A phenylalanine sits in a loop just past the end of a helix, offering its aromatic ring beside a glutamate. It marks one end of a site on an AAA family ATPase from Alphaproteobacteria. From there the surface runs across strand residues and a serine-rich helix to a loop containing prolines and a leucine.

The target sequence: MKDRRAHIIVISGPTGVGKTTLAQELVKRLGALHVSTSSLISSIRPALSPGRAFLQLAGNSLDEETNFRWIADEVSTLEREFPDHSLVVDAVRKPEQVLVLRAQTTLNLTHVHLGAGYDHLVHRHSLRSRDIDAGQDYSVLAKDVSESYQSELAGISDLMLDAENASPSQLGEKVVSFLDVAVTDIA

The starting design, a minibinder of 67 residues: RRRRRRRDDELFYRYIRRLVSGLFRSAIRGYRELRRRGGSDDDIRELVANVLETLAELIQLLRAYFQ

Folding the sequences together gives this model.
Amino acid sequence: MKDRRAHIIVISGPTGVGKTTLAQELVKRLGALHVSTSSLISSIRPALSPGRAFLQLAGNSLDEETNFRWIADEVSTLEREFPDHSLVVDAVRKPEQVLVLRAQTTLNLTHVHLGAGYDHLVHRHSLRSRDIDAGQDYSVLAKDVSESYQSELAGISDLMLDAENASPSQLGEKVVSFLDVAVTDIA
Amino acid sequence: RRRRRRRDDELFYRYIRRLVSGLFRSAIRGYRELRRRGGSDDDIRELVANVLETLAELIQLLRAYFQ
């Protein structure tokens, strides 16, 4: 019974897709703790580079120094301090971070990948290309397609959600419903 | 129960305090490093912006906890 009430939800997805908004919704619905990986990085490493570059460089360095364990180690600390609370990890950026989390936690873990409407973006670009060959739009689309971590994160996720056609409330409902189905199947 | 809530509140404040302490410790290290390598005013501004952004995020964690 206690194992079912405390859950780890791990969020992945491209920058700007709405990961933090989904995390806040889940924190509210589950009474969970919000584990902000950007805040964690800032509490460990000095910000010697501009904004997003700092987070990427520091995160890469932490992955190397800890063999991808730095997020899982924080989660383990919070599991001990808050054994009755669910945790929402916002966010992971590499598959290895998820694998280490799964291996290290004693709680049930659900990995949610929040994607942009990839087929929708490709479809919209194709319609515009019929009238005009938009080479600049092609380079933006190719960048989205070539983000290999996003494809791999989606492929290993337990639940894939599309942020383009759902409100944060609707996305939160889908996650909670997924958790409720898992509990019902066990009974 | 009220005893569990007080314990959880104290642990949550300890969690936030740990993040804030780490943030300022990292900021002091960053400032010292920037001075050592001759960092610009723009570099210092970015460091301060990081501190302010992170504090705003931590305030959101605090607000979400009390909902």

Every structure and binding effect described here is computed, not measured.

The binder meets the target with two helices. On the first, L11, F12 and Y15 gather around that phenylalanine, target F82, while R18 pairs with target E74. On the second, N50, T54 and E57 hydrogen-bond to the target's serines. Each step makes replacements in the working design, the best sequence so far.

The first step, S26Y+L47H, is strongly disfavored by the calculation. In the starting binder, S26 hydrogen-bonds to the backbone of target S43, I44 and R45, and L47 rests against target A47. The variant cannot be placed reliably on the target. A bulky ring may crowd the loop, or histidine may be a poor substitute for a nonpolar contact.

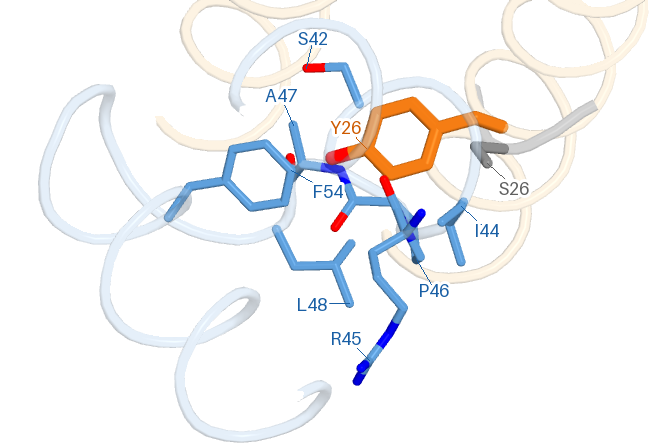
S26Y overlaid on the earlier pose, with the old side chain gray, the new one orange, and target residues including I44, R45 and P46 blue. In every panel, a dashed line is a polar contact in that particular model; only those that persist from model to model count as bonds in the text.

With E33L+Y65L, predicted binding is much weaker. Binder E33 originally lies against target L48, and Y65, near the end of the second helix, only grazes target L33. No dependable pose emerges for the variant, and those modest contacts do not explain so large a loss. The starting sequence remains the working design.

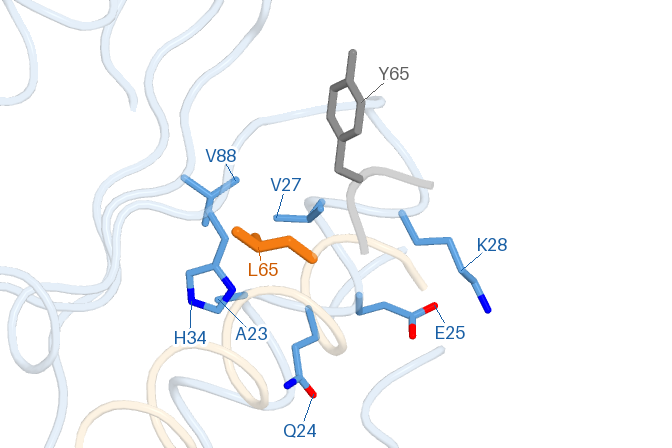
Y65L overlaid on the earlier pose, near target V27, K28 and H34.

L11K+E46A is far superior by the score. Binder L11 touched target F82; lysine keeps that contact, leans on target E81 and hydrogen-bonds to its backbone. This plausibly suits a side chain with a greasy stem and a polar tip. On the second helix, alanine touches target P50 as glutamate did, without bringing a charge to the proline ring. Either replacement could supply the gain, and both enter the working design.

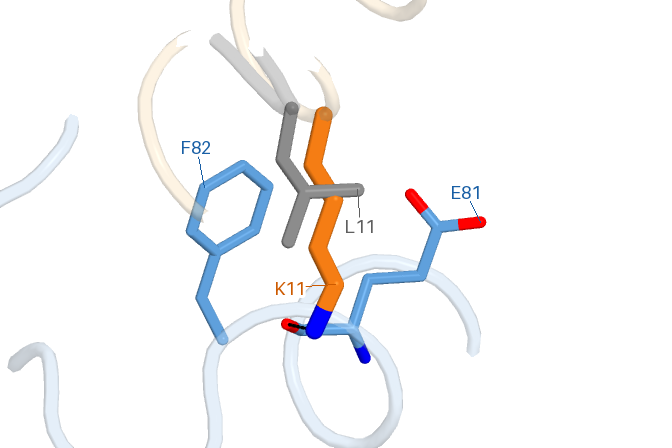
L11K beside target E81 and F82.

F12Y+S26Q is predicted to be advantageous. Tyrosine preserves the ring's contacts with target L33 and F82. Glutamine gives up serine's hydrogen bond to the target S43 backbone but stretches along S43, I44, R45 and P46. Elsewhere, binder L19 shifts from target L40 to S43, binder L58 reaches target S39, and binder R29 loses a hydrogen bond. Broader coverage of the loop may be the benefit, though the tyrosine could contribute. Both are carried forward.

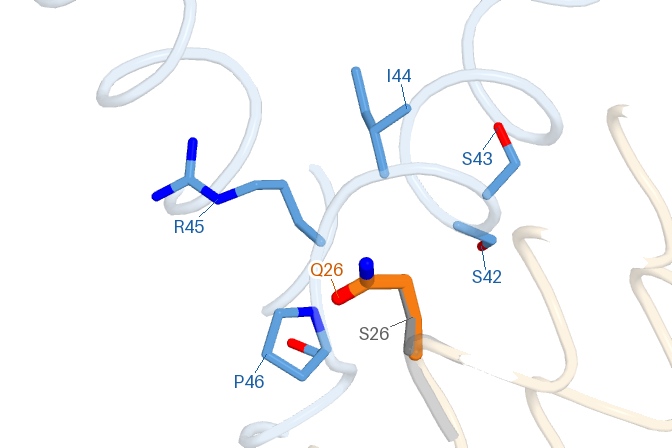
S26Q along the target stretch from S42 to P46.

R4K+A64V leaves predicted binding about the same. Lysine retains arginine's salt bridge to target D84, so either positive side chain seems adequate at the start of the first helix. Binder A64 has no lasting contact, and valine merely brushes target V27. Neither replacement is kept.

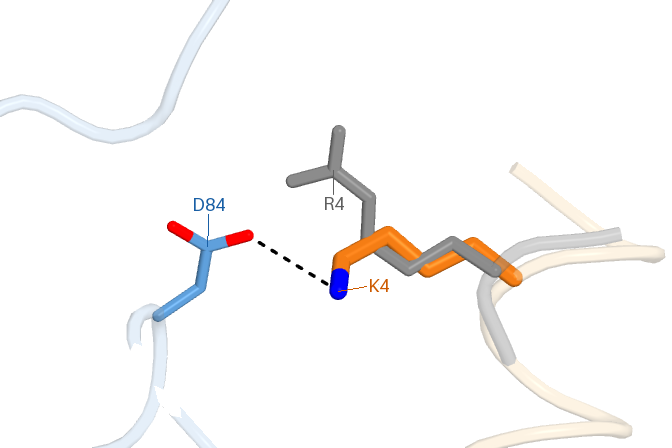
R4K next to target D84.

The calculation is largely indifferent to D8N+E57M. Asparagine stays against target F82 but lets go of H85. Binder E57 hydrogen-bonds to target S36 and S39 while sitting near the negative charge of target D90. Methionine removes both the bonds and the repulsion, leaving only glancing contacts, so cost and relief may roughly cancel. The working design is unchanged.

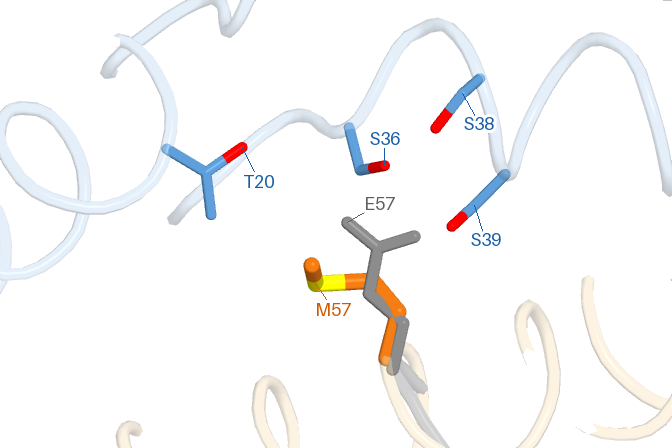
E57M among target T20, S36, S38 and S39.

G30A+N50H is predicted to be tolerated, with no clear gain. Alanine's methyl group firms up a faint contact with target P46. Histidine does what asparagine did, hydrogen-bonding to target S42 and resting on A47 and F54. However, binder L34 and L47 lose their loop contacts, and binder T54 loses its hydrogen bond to target S42. The pair is set aside.

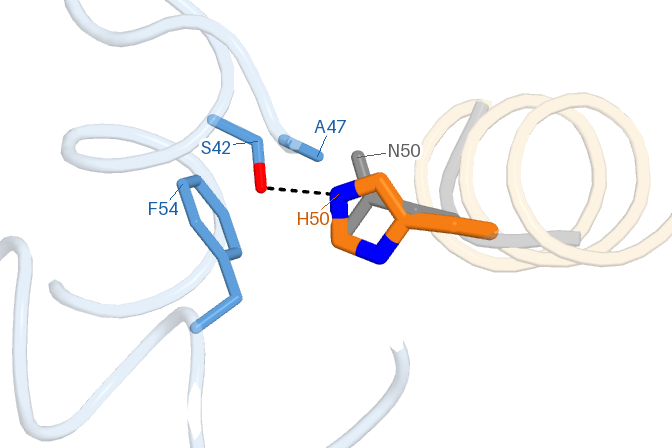
N50H with target S42, A47 and F54.

N50H+L61M comes out about level by the score. Histidine again reproduces asparagine's contacts, and binder T54 again loses its bond to target S42. Methionine keeps leucine's contact with target H34 and extends to S36. Both flexible, nonpolar side chains appear to fit against this strand, and the working design stays as it is.

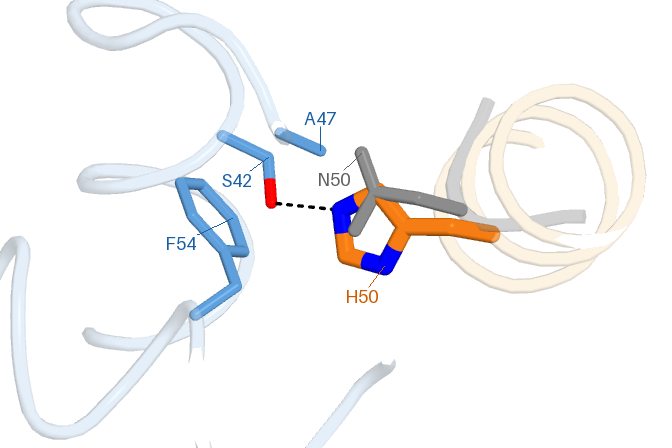
N50H facing target S42, with A47 and F54 alongside.

A46P+L58Y is computed to be unfavorable. The binder's new proline only skims target P50, where alanine sat snugly. Tyrosine keeps leucine's contact with target S39 and adds a hydrogen bond to its backbone, but binder N50 trades its bond to target S42 for one to the G51 backbone. Proline's rigid backbone or tyrosine's bulk may shift the second helix. An added hydrogen bond does not guarantee a better interface.

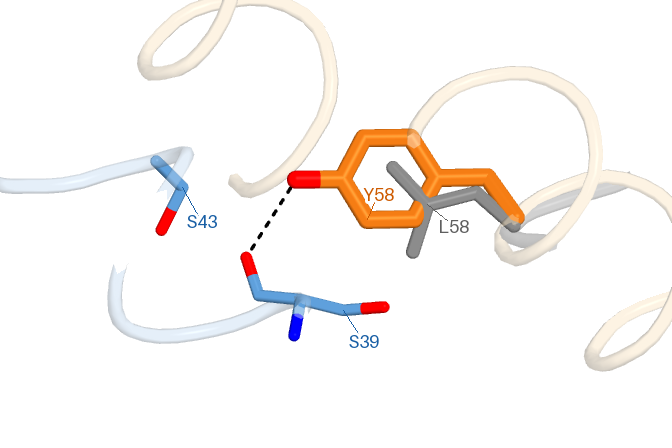
L58Y beside target S39 and S43.

Predicted binding is weaker with E57D+Y65V. Aspartate, one carbon shorter than glutamate, loses the hydrogen bonds to target S36 and S39. In the working design, binder Y65 lies against target L33, whereas valine finds no stable partner. Since losing the same bonds was tolerated in the methionine variant, suspicion falls on the missing tyrosine.

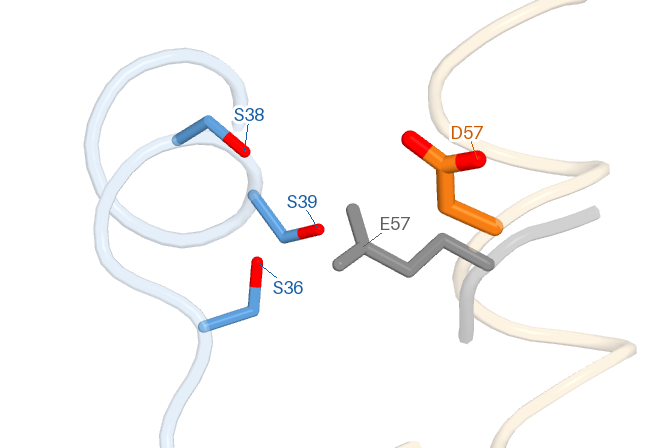
E57D near target S36, S38 and S39.

K11A+L58A is far inferior by the score. Alanine at binder position 11 still touches target F82 but loses the contact and backbone hydrogen bond with E81. At position 58, it no longer reaches target S39. Binder Y12 also comes off target F82, and a new salt bridge from binder R18 to target E81 does not compensate. Side-chain reach appears to matter at one or both positions.

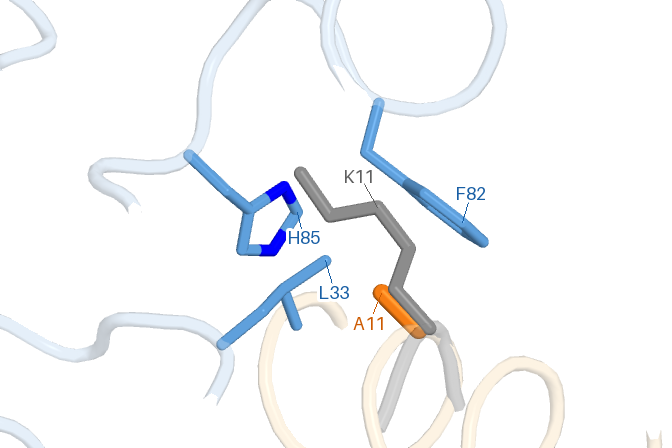
K11A, with the old binder overlaid on the new pose, near target L33, F82 and H85.

N50H+E57D is computed to be roughly neutral and is not adopted. Histidine holds the usual contacts with target S42, A47 and F54, while aspartate again gives up the serine hydrogen bonds and scarcely reaches target S39. That E57D passes here strengthens the inference that Y65V caused the earlier decline, although neither is tested alone.

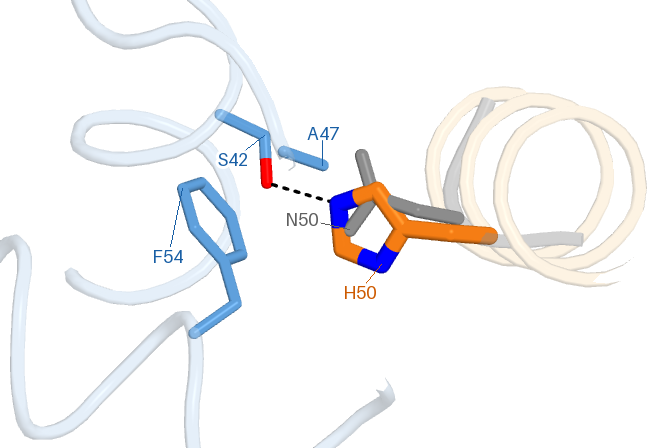
N50H and its target neighbors S42, A47 and F54.

Y15L+L61K is predicted to be severely damaging. In the working design, binder Y15 rests on target L78 and binder L61 on target H34. The variant adopts a different pose: its leucine meets target P95 and E152, and its lysine forms a salt bridge with target D158 while lying near the like-charged R102. Removing a ring or charging a nonpolar contact may undermine the original fit, and the new contacts do not make up for it.

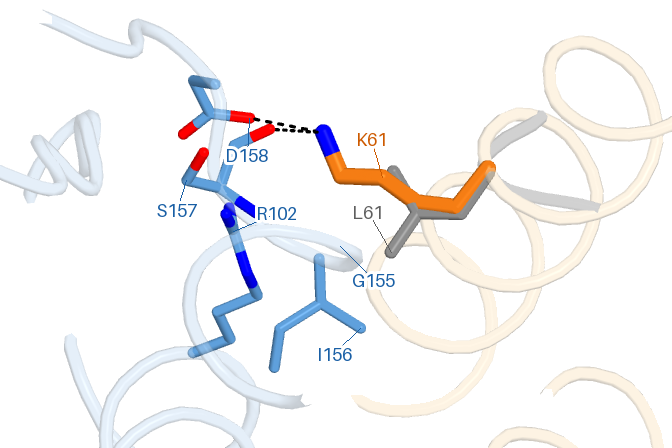
L61K, with the old binder overlaid on the new pose, among target R102, I156, S157 and D158.

The calculation heavily disfavors R18L+L47F. Leucine cannot make the salt bridge that binder R18 forms with target E74, and phenylalanine puts a larger, stiffer group where binder L47 meets target A47. With no trustworthy pose, lost charge pairing and crowding are both possible causes. Both variants that replace L47 fare very poorly, but each carries another change.

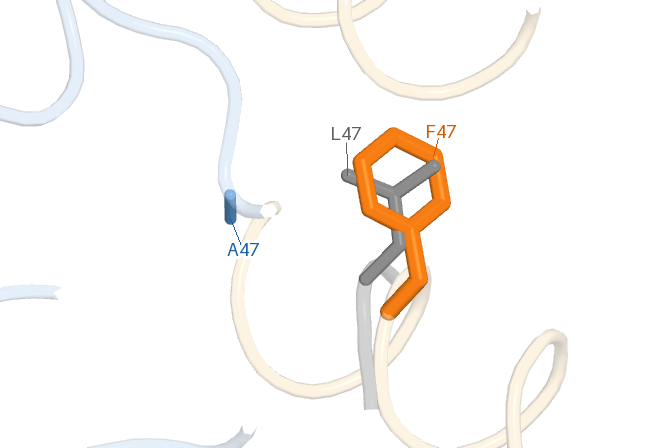
L47F overlaid on the earlier pose, beside target A47.

For Y12K+Y65R, predicted binding is far weaker. The two tyrosines, one from each binder helix, converge on target L33, and Y12 also touches target F82. The variant has no reliable placement. A likely reason is that positive side chains cover this hydrophobic patch poorly, and they may repel each other too.

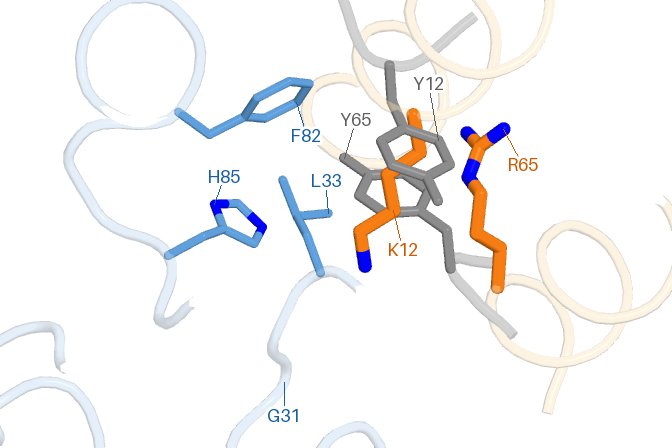
Y12K+Y65R around target G31, L33, F82 and H85.

Y15R+Q26P is computed to be highly unfavorable. Arginine keeps tyrosine's contact with target L78, touches F82 and forms a salt bridge with E74, but it does so in an altered pose. Proline loses glutamine's spread along target S43 to P46, retaining just a slight touch on the latter. It may also distort the first helix, since it cannot donate a backbone hydrogen bond, though the two effects cannot be separated from arginine's.

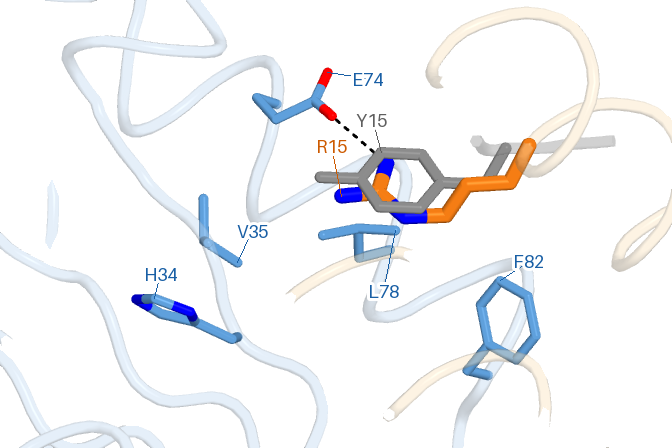
Y15R near target E74, L78 and F82.

The best design overall carries L11K+F12Y+S26Q+E46A, from the third and fourth steps. It is far superior to the start by the score, and its interface is predicted with confidence.

Its sequence: RRRRRRRDDEKYYRYIRRLVSGLFRQAIRGYRELRRRGGSDDDIRALVANVLETLAELIQLLRAYFQ

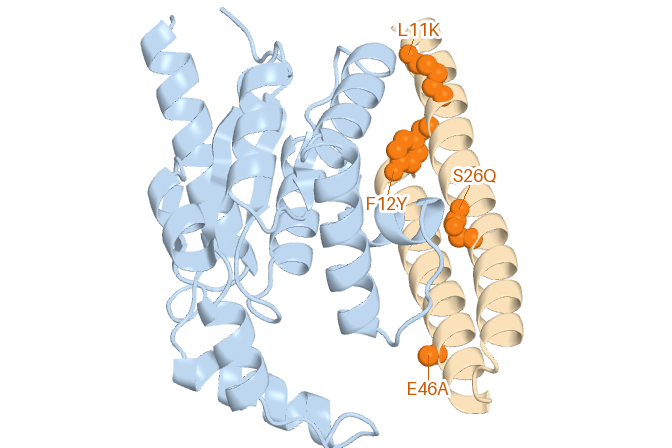
The final complex, with the target pale blue, the binder pale orange, and the side chains that differ from the start as orange spheres.

The predictions favor a binder that covers both ends of this site. Around target L33, L78 and F82, they prefer aromatic side chains at binder positions 12, 15 and 65. Beside these sit a lysine at 11, long enough to reach the target E81 backbone, and an arginine at 18 that pairs with target E74. Along the target stretch from S43 to P50, the favored combination is glutamine at binder position 26, a small alanine at 46 and leucine at 47.

Between those ends, the predictions leave more freedom. Binder position 50 accepts asparagine or histidine as a hydrogen-bond partner for target S42, position 61 accepts leucine or methionine, and position 57 can do without its serine bonds, although leucine remains the favored choice at 58. The calculation disfavors variants that shrink or charge the aromatic positions, trim 11 and 58 to alanine, put rings at 26 or 47, or place proline in the helices. Because the replacements come in pairs, these preferences are firmer for the combinations than for any single residue.